Mutations in a minibinder against the transposase RayT

The target was the REP element-mobilizing transposase RayT from the Terrabacteria group, or possibly one domain of it.

Target sequence: MTYKRRKWYPGAKYHITCRGNRKNNIFLDKVDYKIYLSILREVKRAKPFKILTYCLMPNHVHLQLKTEVTAIWTIMHGINWRYSKYFNERHDTVGHLFQGRYASKLIENNYYNLTVSRYIHLNPVKDKLVISPTKYKWSSYAGYMGVQKNNLIDENEILSYFGGRREFYNRYVLFGKNCGSK

Starting binder sequence: EKEELKEILEQMEDLYEIFKDLLKEKKESSGSFGSSSSSNSKKLKVLIIFVKLMEKLLKKFRRAIKNGSDEEELEEILKRFDFLFVEFLQFRNQ

Structure prediction before any mutation:
């Protein structure tokens, strides 16, 4: 009886990953990125939950979500079904856009909450799409830096660890480029 | 490589300064109005220990760079520094 079951509960936080089938790109141009963000907004409006961090990579998506009264599988079905339908209609394709269902990992402590946020924001840097996370247009990082208002995210939970100071969060994220170097 | 390690050291120094700033804020909020809560005093003592441990790791990294220590030792120090930084933030926010 040492197996610990992970379950959903209101307030649970998750690191979510959705990948394109056979590593195919799921965003082919700027319109695709914008539609995905619009879908996030629509699902969030219809079903209460919080988006703490996100990054839209060409062939996969990272989300850091905090649930409220709606279960994580309902939220993710709403997002992925809408985006897959849009993508297939727009690009004249058929079949499954995503490789299986989304992957999820329960965020069980504050250490993980911080490291996931940093990991997500550094994804474009580690994949060599940009040299700085502030240069990647399709992530929540610019909102965390206060460069522009991002009403899609709830940044206060993460920023509170740094006394609300965006520059402290920025230095924490950039230091993460040095972690895990070979 | 030495240039990369110096840049990493500068980033560690920046994070260490963040520790000190956040500790100073905690000291001012805890002691400036004569609060005698034993829970706050214990938390402050633990936070001071975190800062001292971070300082020791920073000094160890500087020495390891000067001594030409291997990559495994440098990575170990970086991992401990990163972990301690997050533990400090977590404990401070309790």
């Amino acid at each position: 009886m040492t197996y610990k079951r992970r379950k959903w509960y209101p307030g649970a936080k998750y690191h979510i990953t959705c990948r394109g089938n056979r590593k195919n790109n799921i965003f082919l141009d700027k319109v695709d990125y914008k539609i995905y963000l619009s879908i996030l907004r629509e699902v969030k409006r219809a079903k209460p939950f919080k988006i703490l961090t996100y990054c839209l990579m060409p062939n996969h998506v990272h989300l850091q979500l905090k649930t409220e009264v709606t279960a994580i599988w309902t939220i993710m079905h709403g997002i992925n079904w809408r985006y897959s339908k849009y993508f297939n209609e727009r690009h004249d394709t058929v079949g499954h856009l995503f490789q299986g269902r989304y992957a999820s990992k329960l965020i069980e402590n504050n250490y993980y909450n911080l490291t996931v946020s940093r990991y997500i924001h550094l994804n474009p840097v580690k994949d060599k799409l940009v040299i700085s996370p502030t240069k990647y247009k399709w992530s929540s990082y610019a909102g965390y830096m206060g460069v522009q208002k991002n009403n899609l995210i709830d940044e206060n939970e993460i920023l509170s660890y740094f006394g609300g100071r965006r520059e402290f969060y920025n230095r924490y994220v950039l230091f993460g480029k040095n972690c895990g170097s070979k | 490589e030495k240039e990369e390690l110096k840049e990493i050291l500068e980033q560690m120094e920046d994070l260490y300064e963040i520790f000190k700033d956040l500790l100073k804020e905690k000291k001012e909020s805890s002691g400036s109005f004569g609060s005698s809560s034993s829970s706050n005093s214990k938390k402050l003592k633990v936070l001071i220990i975190f800062v001292k441990l971070m300082e020791k790791l920073l000094k160890k990294f500087r020495r390891a760079i000067k001594n030409g220590s291997d990559e495994e030792e440098l990575e170990e120090i970086l991992k401990r520094f990163d972990f301690l930084f997050v533990e400090f933030l977590q404990f401070r926010n309790q």

All structures and binding effects reported here were predicted by computation, and none were measured.

Trial 1 put tryptophan in place of the binder's Val86, a helix 3 residue that packed against the target's Tyr111 and Tyr172. Relative to the starting design, the first incumbent, this was predicted to weaken the association. Trp86 reached the target's Asn110, Tyr111 and Leu114 but not Tyr172, while binder residues 89, 90 and 93 each lost a contact. The large ring may have pushed this end of the helix away.

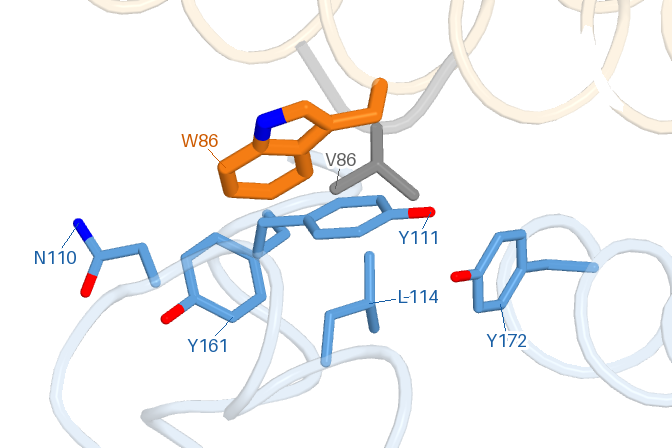
Tryptophan in place of Val86 near the target's Asn110, Tyr111, Leu114 and Tyr172, with the old side chain gray, the new one orange and target residues blue. In every panel, a dashed line is a polar contact in that particular model; the discussion ignores those that don't recur across predictions.

Trial 2 put tyrosine in place of Leu22 in helix 1, and leucine in place of Glu71 and methionine in place of Phe83 in helix 3. Leu22 had touched the target's Phe168 and Phe83 its Tyr111, while Glu71 had no stable contact. The mutant was expected to bind less avidly than the incumbent. Met83 retained Tyr111, but neither Tyr22 nor Leu71 engaged the target. Losing the hydrophobic contact at 22 plausibly outweighed new hydrogen bonds from the binder's Asp14 and Asp82.

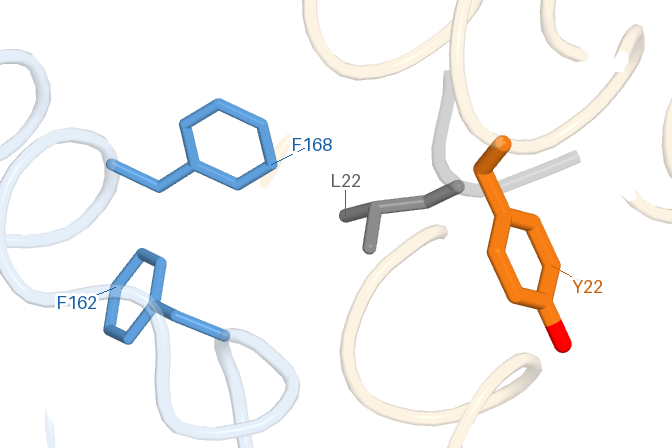
Tyrosine in place of Leu22, with the target's Phe162 and Phe168.

Trial 3 put isoleucine in place of Gln90, which lay in helix 3 against the target's Asn110. By prediction, this design bound far better than the incumbent, and it took over that role. Ile90 kept Asn110 and added the target's Tyr111. A branched hydrocarbon probably covered the aromatic ring better than a flexible amide, which is costly to strip of water.

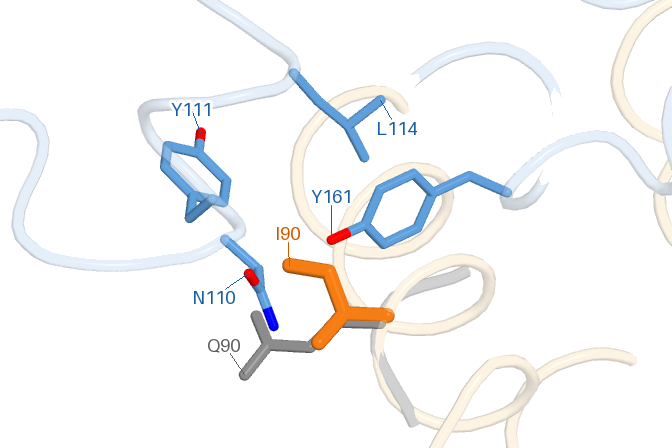
Isoleucine in place of Gln90, with the target's Asn110, Tyr111, Leu114 and Tyr161.

Trial 4 put alanine in place of Leu15, which rested on the target's Arg171 and Phe175 from helix 1. Relative to the incumbent, the mutation weakened the modelled association. Ala15 held neither contact, its methyl group apparently too short to reach the phenyl ring or the hydrocarbon stem of the arginine.

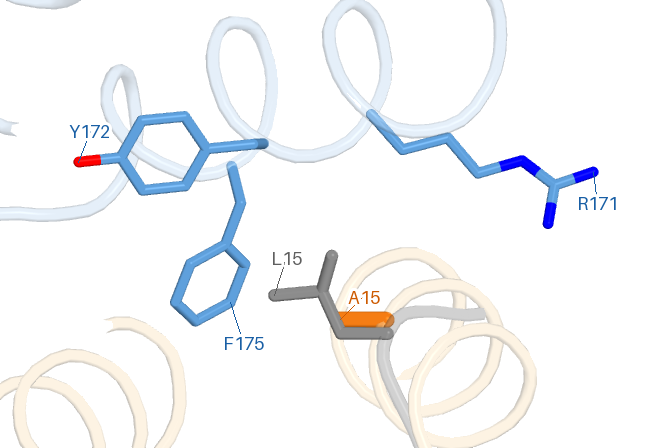
Alanine in place of Leu15, with the target's Arg171, Tyr172 and Phe175.

Trial 5 put glutamate in place of Asp14, tyrosine in place of Leu15 and lysine in place of Glu87. Leu15 had its contacts with the target's Arg171 and Phe175, whereas Asp14 only grazed Arg171 and Glu87, in helix 3, only grazed Tyr111. The mutant was predicted to bind less avidly than the incumbent. Glu14 formed a salt bridge with Arg171, Tyr15 kept Phe175 but traded Arg171 for the target's Tyr172, and Lys87 made no lasting contact. Tyrosine may have fitted the leucine's space poorly, though its effect was not isolated.

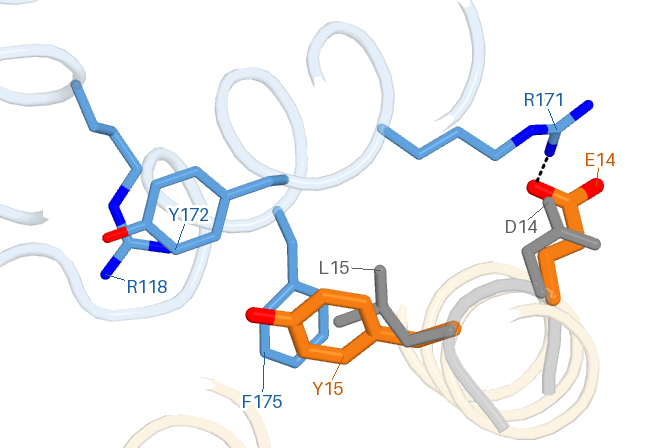
Tyrosine in place of Leu15 and glutamate in place of Asp14, with the target's Arg171, Tyr172 and Phe175.

Trial 6 put aspartate in place of Ile8 in helix 1 and tyrosine in place of Phe85 in helix 3. Ile8 had touched the target's Asn178, and Phe85 its Phe162 and Tyr172. The predictions had this pair binding far worse than the incumbent. Asp8 stayed against Asn178 and added a hydrogen bond, but Tyr85 lost Phe162, and the binder's Asp21 left the target's Phe168. A hydroxyl intruding among aromatic rings could have been responsible, as could a partly buried charge at 8.

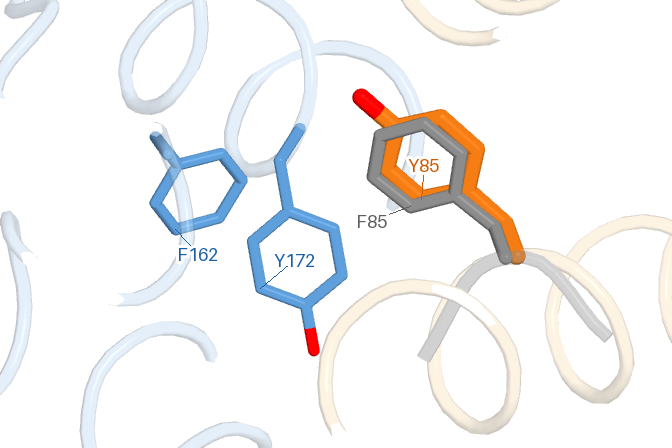
Tyrosine in place of Phe85, with the target's Phe162 and Tyr172.

Trial 7 put tryptophan in place of Phe85 and alanine in place of Asn93, removing the ring that met the target's Phe162 and Tyr172 and a helix 3 amide that lay on its Tyr161. Relative to the incumbent, the computed association weakened. Trp85 held only Tyr172, and Ala93 scarcely reached Tyr161. The binder's Asp14 gained a salt bridge, but Leu15, Asp21 and Val86 each lost a contact. Both larger rings tried at 85 had given up Phe162, suggesting a space sized for phenylalanine, although neither was tested alone.

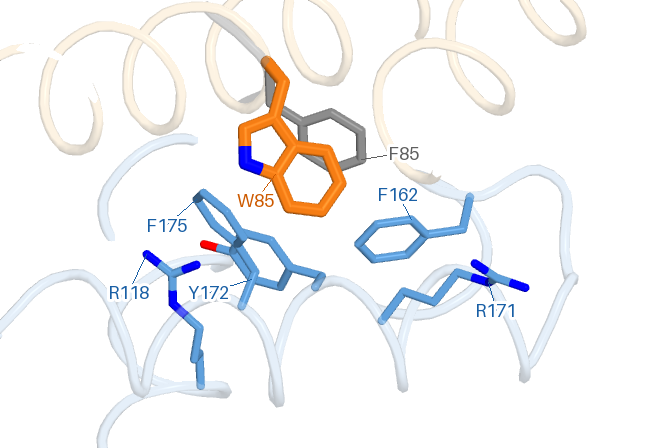
Tryptophan in place of Phe85, with the target's Phe162, Arg171, Tyr172 and Phe175.

Trial 8 put histidine in place of Gln11 in helix 1 and methionine in place of Leu89 in helix 3. Gln11 had touched the target's Phe175 and hydrogen-bonded to its Asn178, while Leu89 spanned its Leu114, Tyr161 and Phe162. The mutant was expected to bind less avidly than the incumbent. His11 reproduced the glutamine's contacts, but Met89 kept only Phe162. Elsewhere, the binder's Val86 gained the target's Thr115 and Asp21 lost Phe168. The likelier cause was that unbranched methionine filled the hydrophobic patch less well.

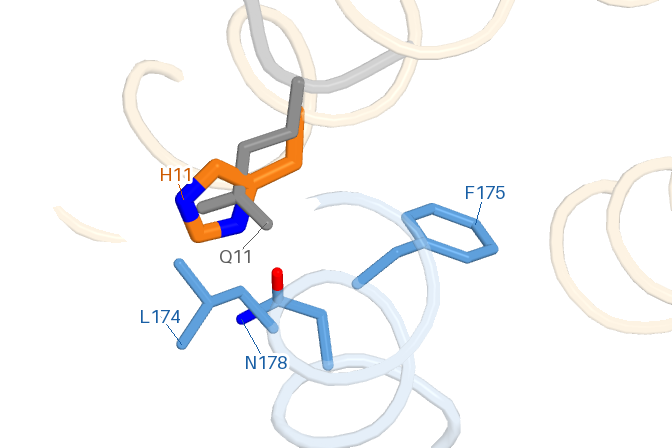
Histidine in place of Gln11, with the target's Leu174, Phe175 and Asn178.

Trial 9 put glutamate in place of Asp21 in helix 1, and isoleucine in place of both Leu78 and Val86 in helix 3. On the target, Asp21 had touched Phe168, Leu78 had touched Phe175, and Val86 by now met Tyr111, Leu114 and Tyr172. This design was predicted to bind better than the incumbent and replaced it. All those contacts survived, while the longer Glu21 added a salt bridge to the target's Arg165 and Ile78 reached its Asn178. Ile86 may have filled its site more snugly without tryptophan's bulk, but the gain could not be assigned to one mutation.

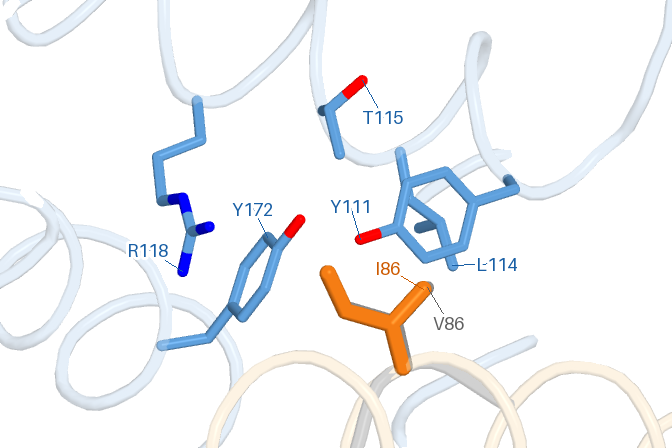
Isoleucine in place of Val86, with the target's Tyr111, Leu114, Thr115, Arg118 and Tyr172.

Trial 10 put lysine in place of Glu10 in helix 1, and lysine in place of Ser38 and tyrosine in place of Phe61 in helix 2. None of the original residues had a stable target contact. Relative to the incumbent, the predicted association was essentially unaltered, and the mutations were not kept. The new side chains also stayed clear of the target, which probably explained their lack of effect.

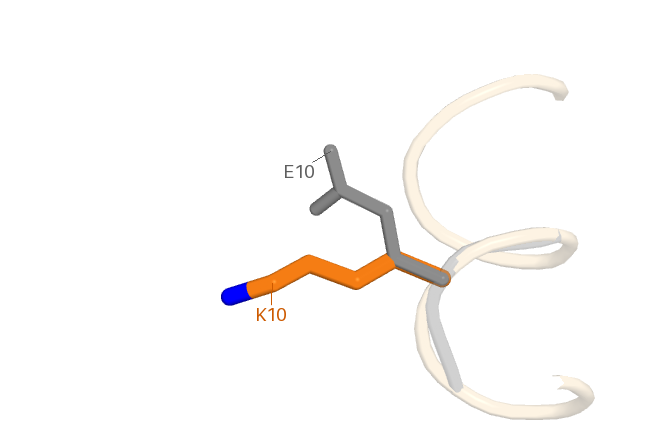
Lysine in place of Glu10, with no target residue near enough to draw.

Trial 11 put valine in place of Ile86 and lysine in place of Ile90. Both isoleucines had packed on the target's Tyr111, with Ile86 also meeting Leu114 and Tyr172, and Ile90 meeting Asn110. The mutant was expected to bind far less avidly than the incumbent. Val86 lost Leu114, and Lys90 lost Tyr111. Since valine had served at 86 in trial 3, suspicion fell mainly on the lysine, which replaced a compact nonpolar cover for Tyr111 with a flexible, charged chain.

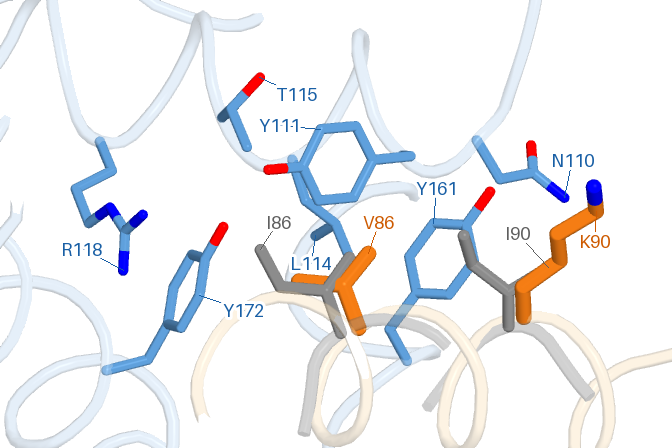
Valine in place of Ile86 and lysine in place of Ile90, with the target's Asn110, Tyr111, Leu114 and Tyr172.

Trial 12 put histidine in place of Ile18 in helix 1, and serine in place of Phe83 and tyrosine in place of Arg92 in helix 3. On the target, Ile18 had lain against Phe168 and Arg171, Phe83 against Tyr111, and Arg92 had brushed Ser160, Tyr161 and Gly163. In the model, the combination bound worse than the incumbent. His18 kept both partners, Ser83 exchanged packing for a hydrogen bond to Tyr111, and Tyr92 made no persistent contact. The binder's Leu15 and Phe19 reached Phe168 as Glu21 left it, and Asp14 formed a salt bridge with Arg171. These gains perhaps could not repay making two hydrophobic positions polar.

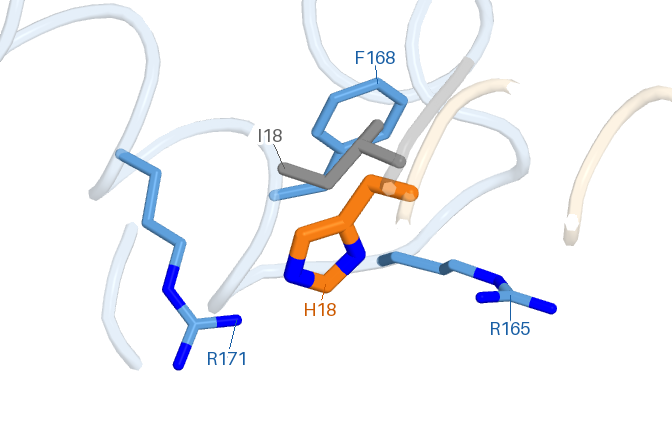
Histidine in place of Ile18, with the target's Arg165, Phe168 and Arg171.

Trial 13 put methionine in place of Gln11, phenylalanine in place of Leu22 and arginine in place of Glu25, all in helix 1. Gln11 had engaged the target's Phe175 and Asn178, Leu22 its Phe162 and Phe168, and Glu25 had formed a salt bridge with its Arg165. Relative to the incumbent, the computed association hardly changed, so the incumbent stayed. Met11 lost the hydrogen bond to Asn178, and Arg25 brought a like charge close to Arg165. Phe22 kept the leucine's partners and added the target's Gly163, while the binder's Asp14 and Arg92 gained hydrogen bonds involving backbone atoms. Gains and losses may have cancelled.

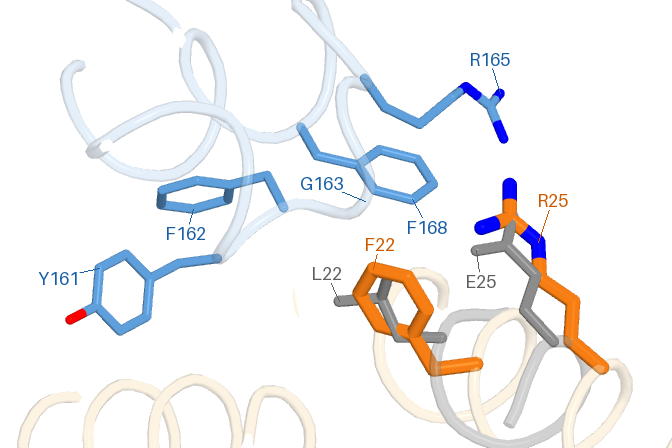
Phenylalanine in place of Leu22 and arginine in place of Glu25, with the target's Phe162, Gly163, Arg165 and Phe168.

Trial 14 put arginine in place of Asn93, which sat against the target's Tyr161. The mutant was predicted to bind about as avidly as the incumbent and was not adopted. Arg93 packed against and hydrogen-bonded to both Ser160 and Tyr161 of the target. So near the binder's end, these bonds may merely have replaced bonds to water.

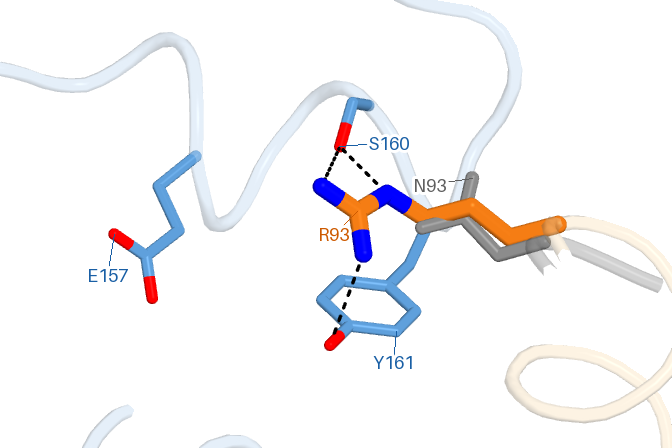
Arginine in place of Asn93, with the target's Glu157, Ser160 and Tyr161.

Trial 15 put alanine in place of Phe19 in helix 1 and methionine in place of Glu87. Phe19 had no stable target contact, and Glu87 only skimmed the target's Tyr111. The pair was computed to bind better than the incumbent and was carried forward. Ala19 remained out of contact, and Met87 touched Tyr111 just as lightly. The binder's Asn93 gained a hydrogen bond to the target's Ser160, while Glu21 lost its salt bridge to Arg165. The contacts did not clearly explain the improvement.

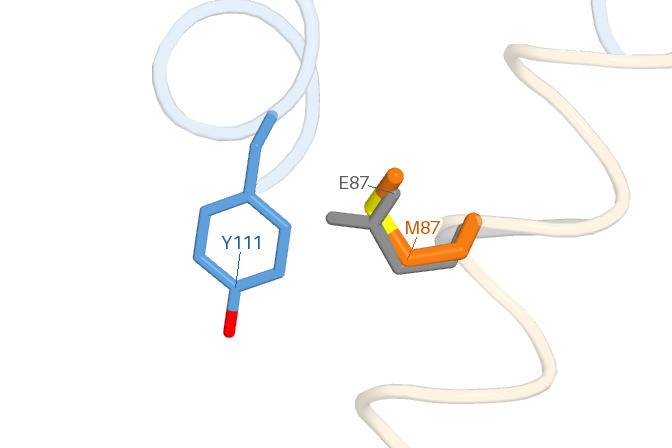
Methionine in place of Glu87, with the target's Tyr111.

Trial 16 put valine in place of Leu89 and tryptophan in place of Ile90. Leu89 had packed against the target's Leu114, Tyr161 and Phe162, and Ile90 against its Asn110 and Tyr111. Relative to the incumbent, this was predicted to weaken the association. Val89 retained all three partners, though perhaps more loosely, whereas Trp90 held only Asn110. Like glutamine and lysine, tryptophan missed Tyr111, suggesting that shape mattered at 90 as well as hydrophobicity.

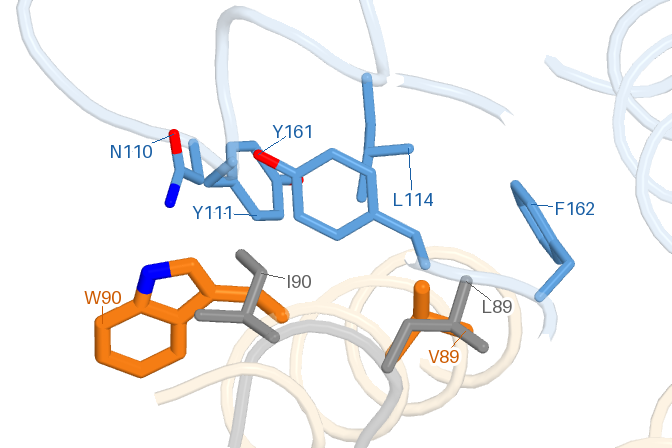
Valine in place of Leu89 and tryptophan in place of Ile90, with the target's Asn110, Tyr111, Leu114, Tyr161 and Phe162.

The best design overall came from trial 15 and carried Ala19, Glu21, Ile78, Ile86, Met87 and Ile90. It was predicted to bind far better than the starting design, with a confidently modelled interface.

Final binder sequence: EKEELKEILEQMEDLYEIAKELLKEKKESSGSFGSSSSSNSKKLKVLIIFVKLMEKLLKKFRRAIKNGSDEEELEEIIKRFDFLFIMFLIFRNQ

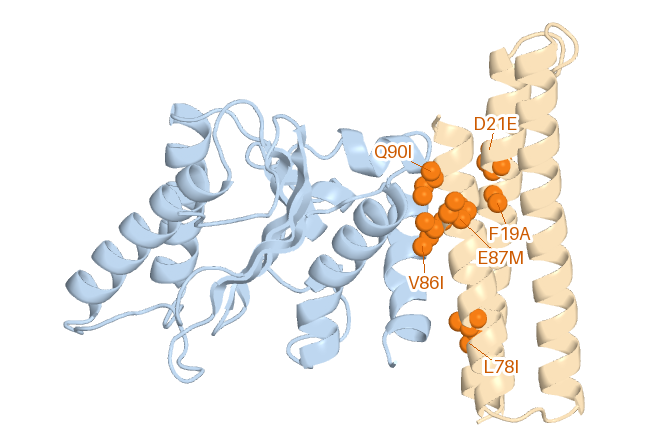
The whole final complex, with the target pale blue, the binder pale orange and side chains that differ from the start as orange spheres.

The predictions favored a binder that covered this target's largely aromatic surface with closely fitted hydrophobic side chains from two helices. In helix 3, they favored isoleucine at 90 against the target's Asn110 and Tyr111, the clearest single gain. Beside it they favored a medium-sized branched residue at 86 against Tyr111, Leu114 and Tyr172, phenylalanine at 85 against Phe162 and Tyr172, and leucine at 89 against Leu114, Tyr161 and Phe162. In helix 1, leucine was preferred at 15 against the target's Arg171 and Phe175, with nonpolar residues at 18 and 22 over its Phe168. The binder's Met12, Ile78 and Phe81 also covered Phe175, and its Glu25 and Asp82 paired with the target's Arg165 and Arg118, though none of these was tested alone.

The predictions argued against tryptophan at 86 and alanine at 15 and, less directly, against larger rings at 85, methionine at 89, and lysine or tryptophan at 90. Extra hydrogen bonds or salt bridges did not by themselves ensure better predicted binding, especially when hydrophobic packing was lost alongside them.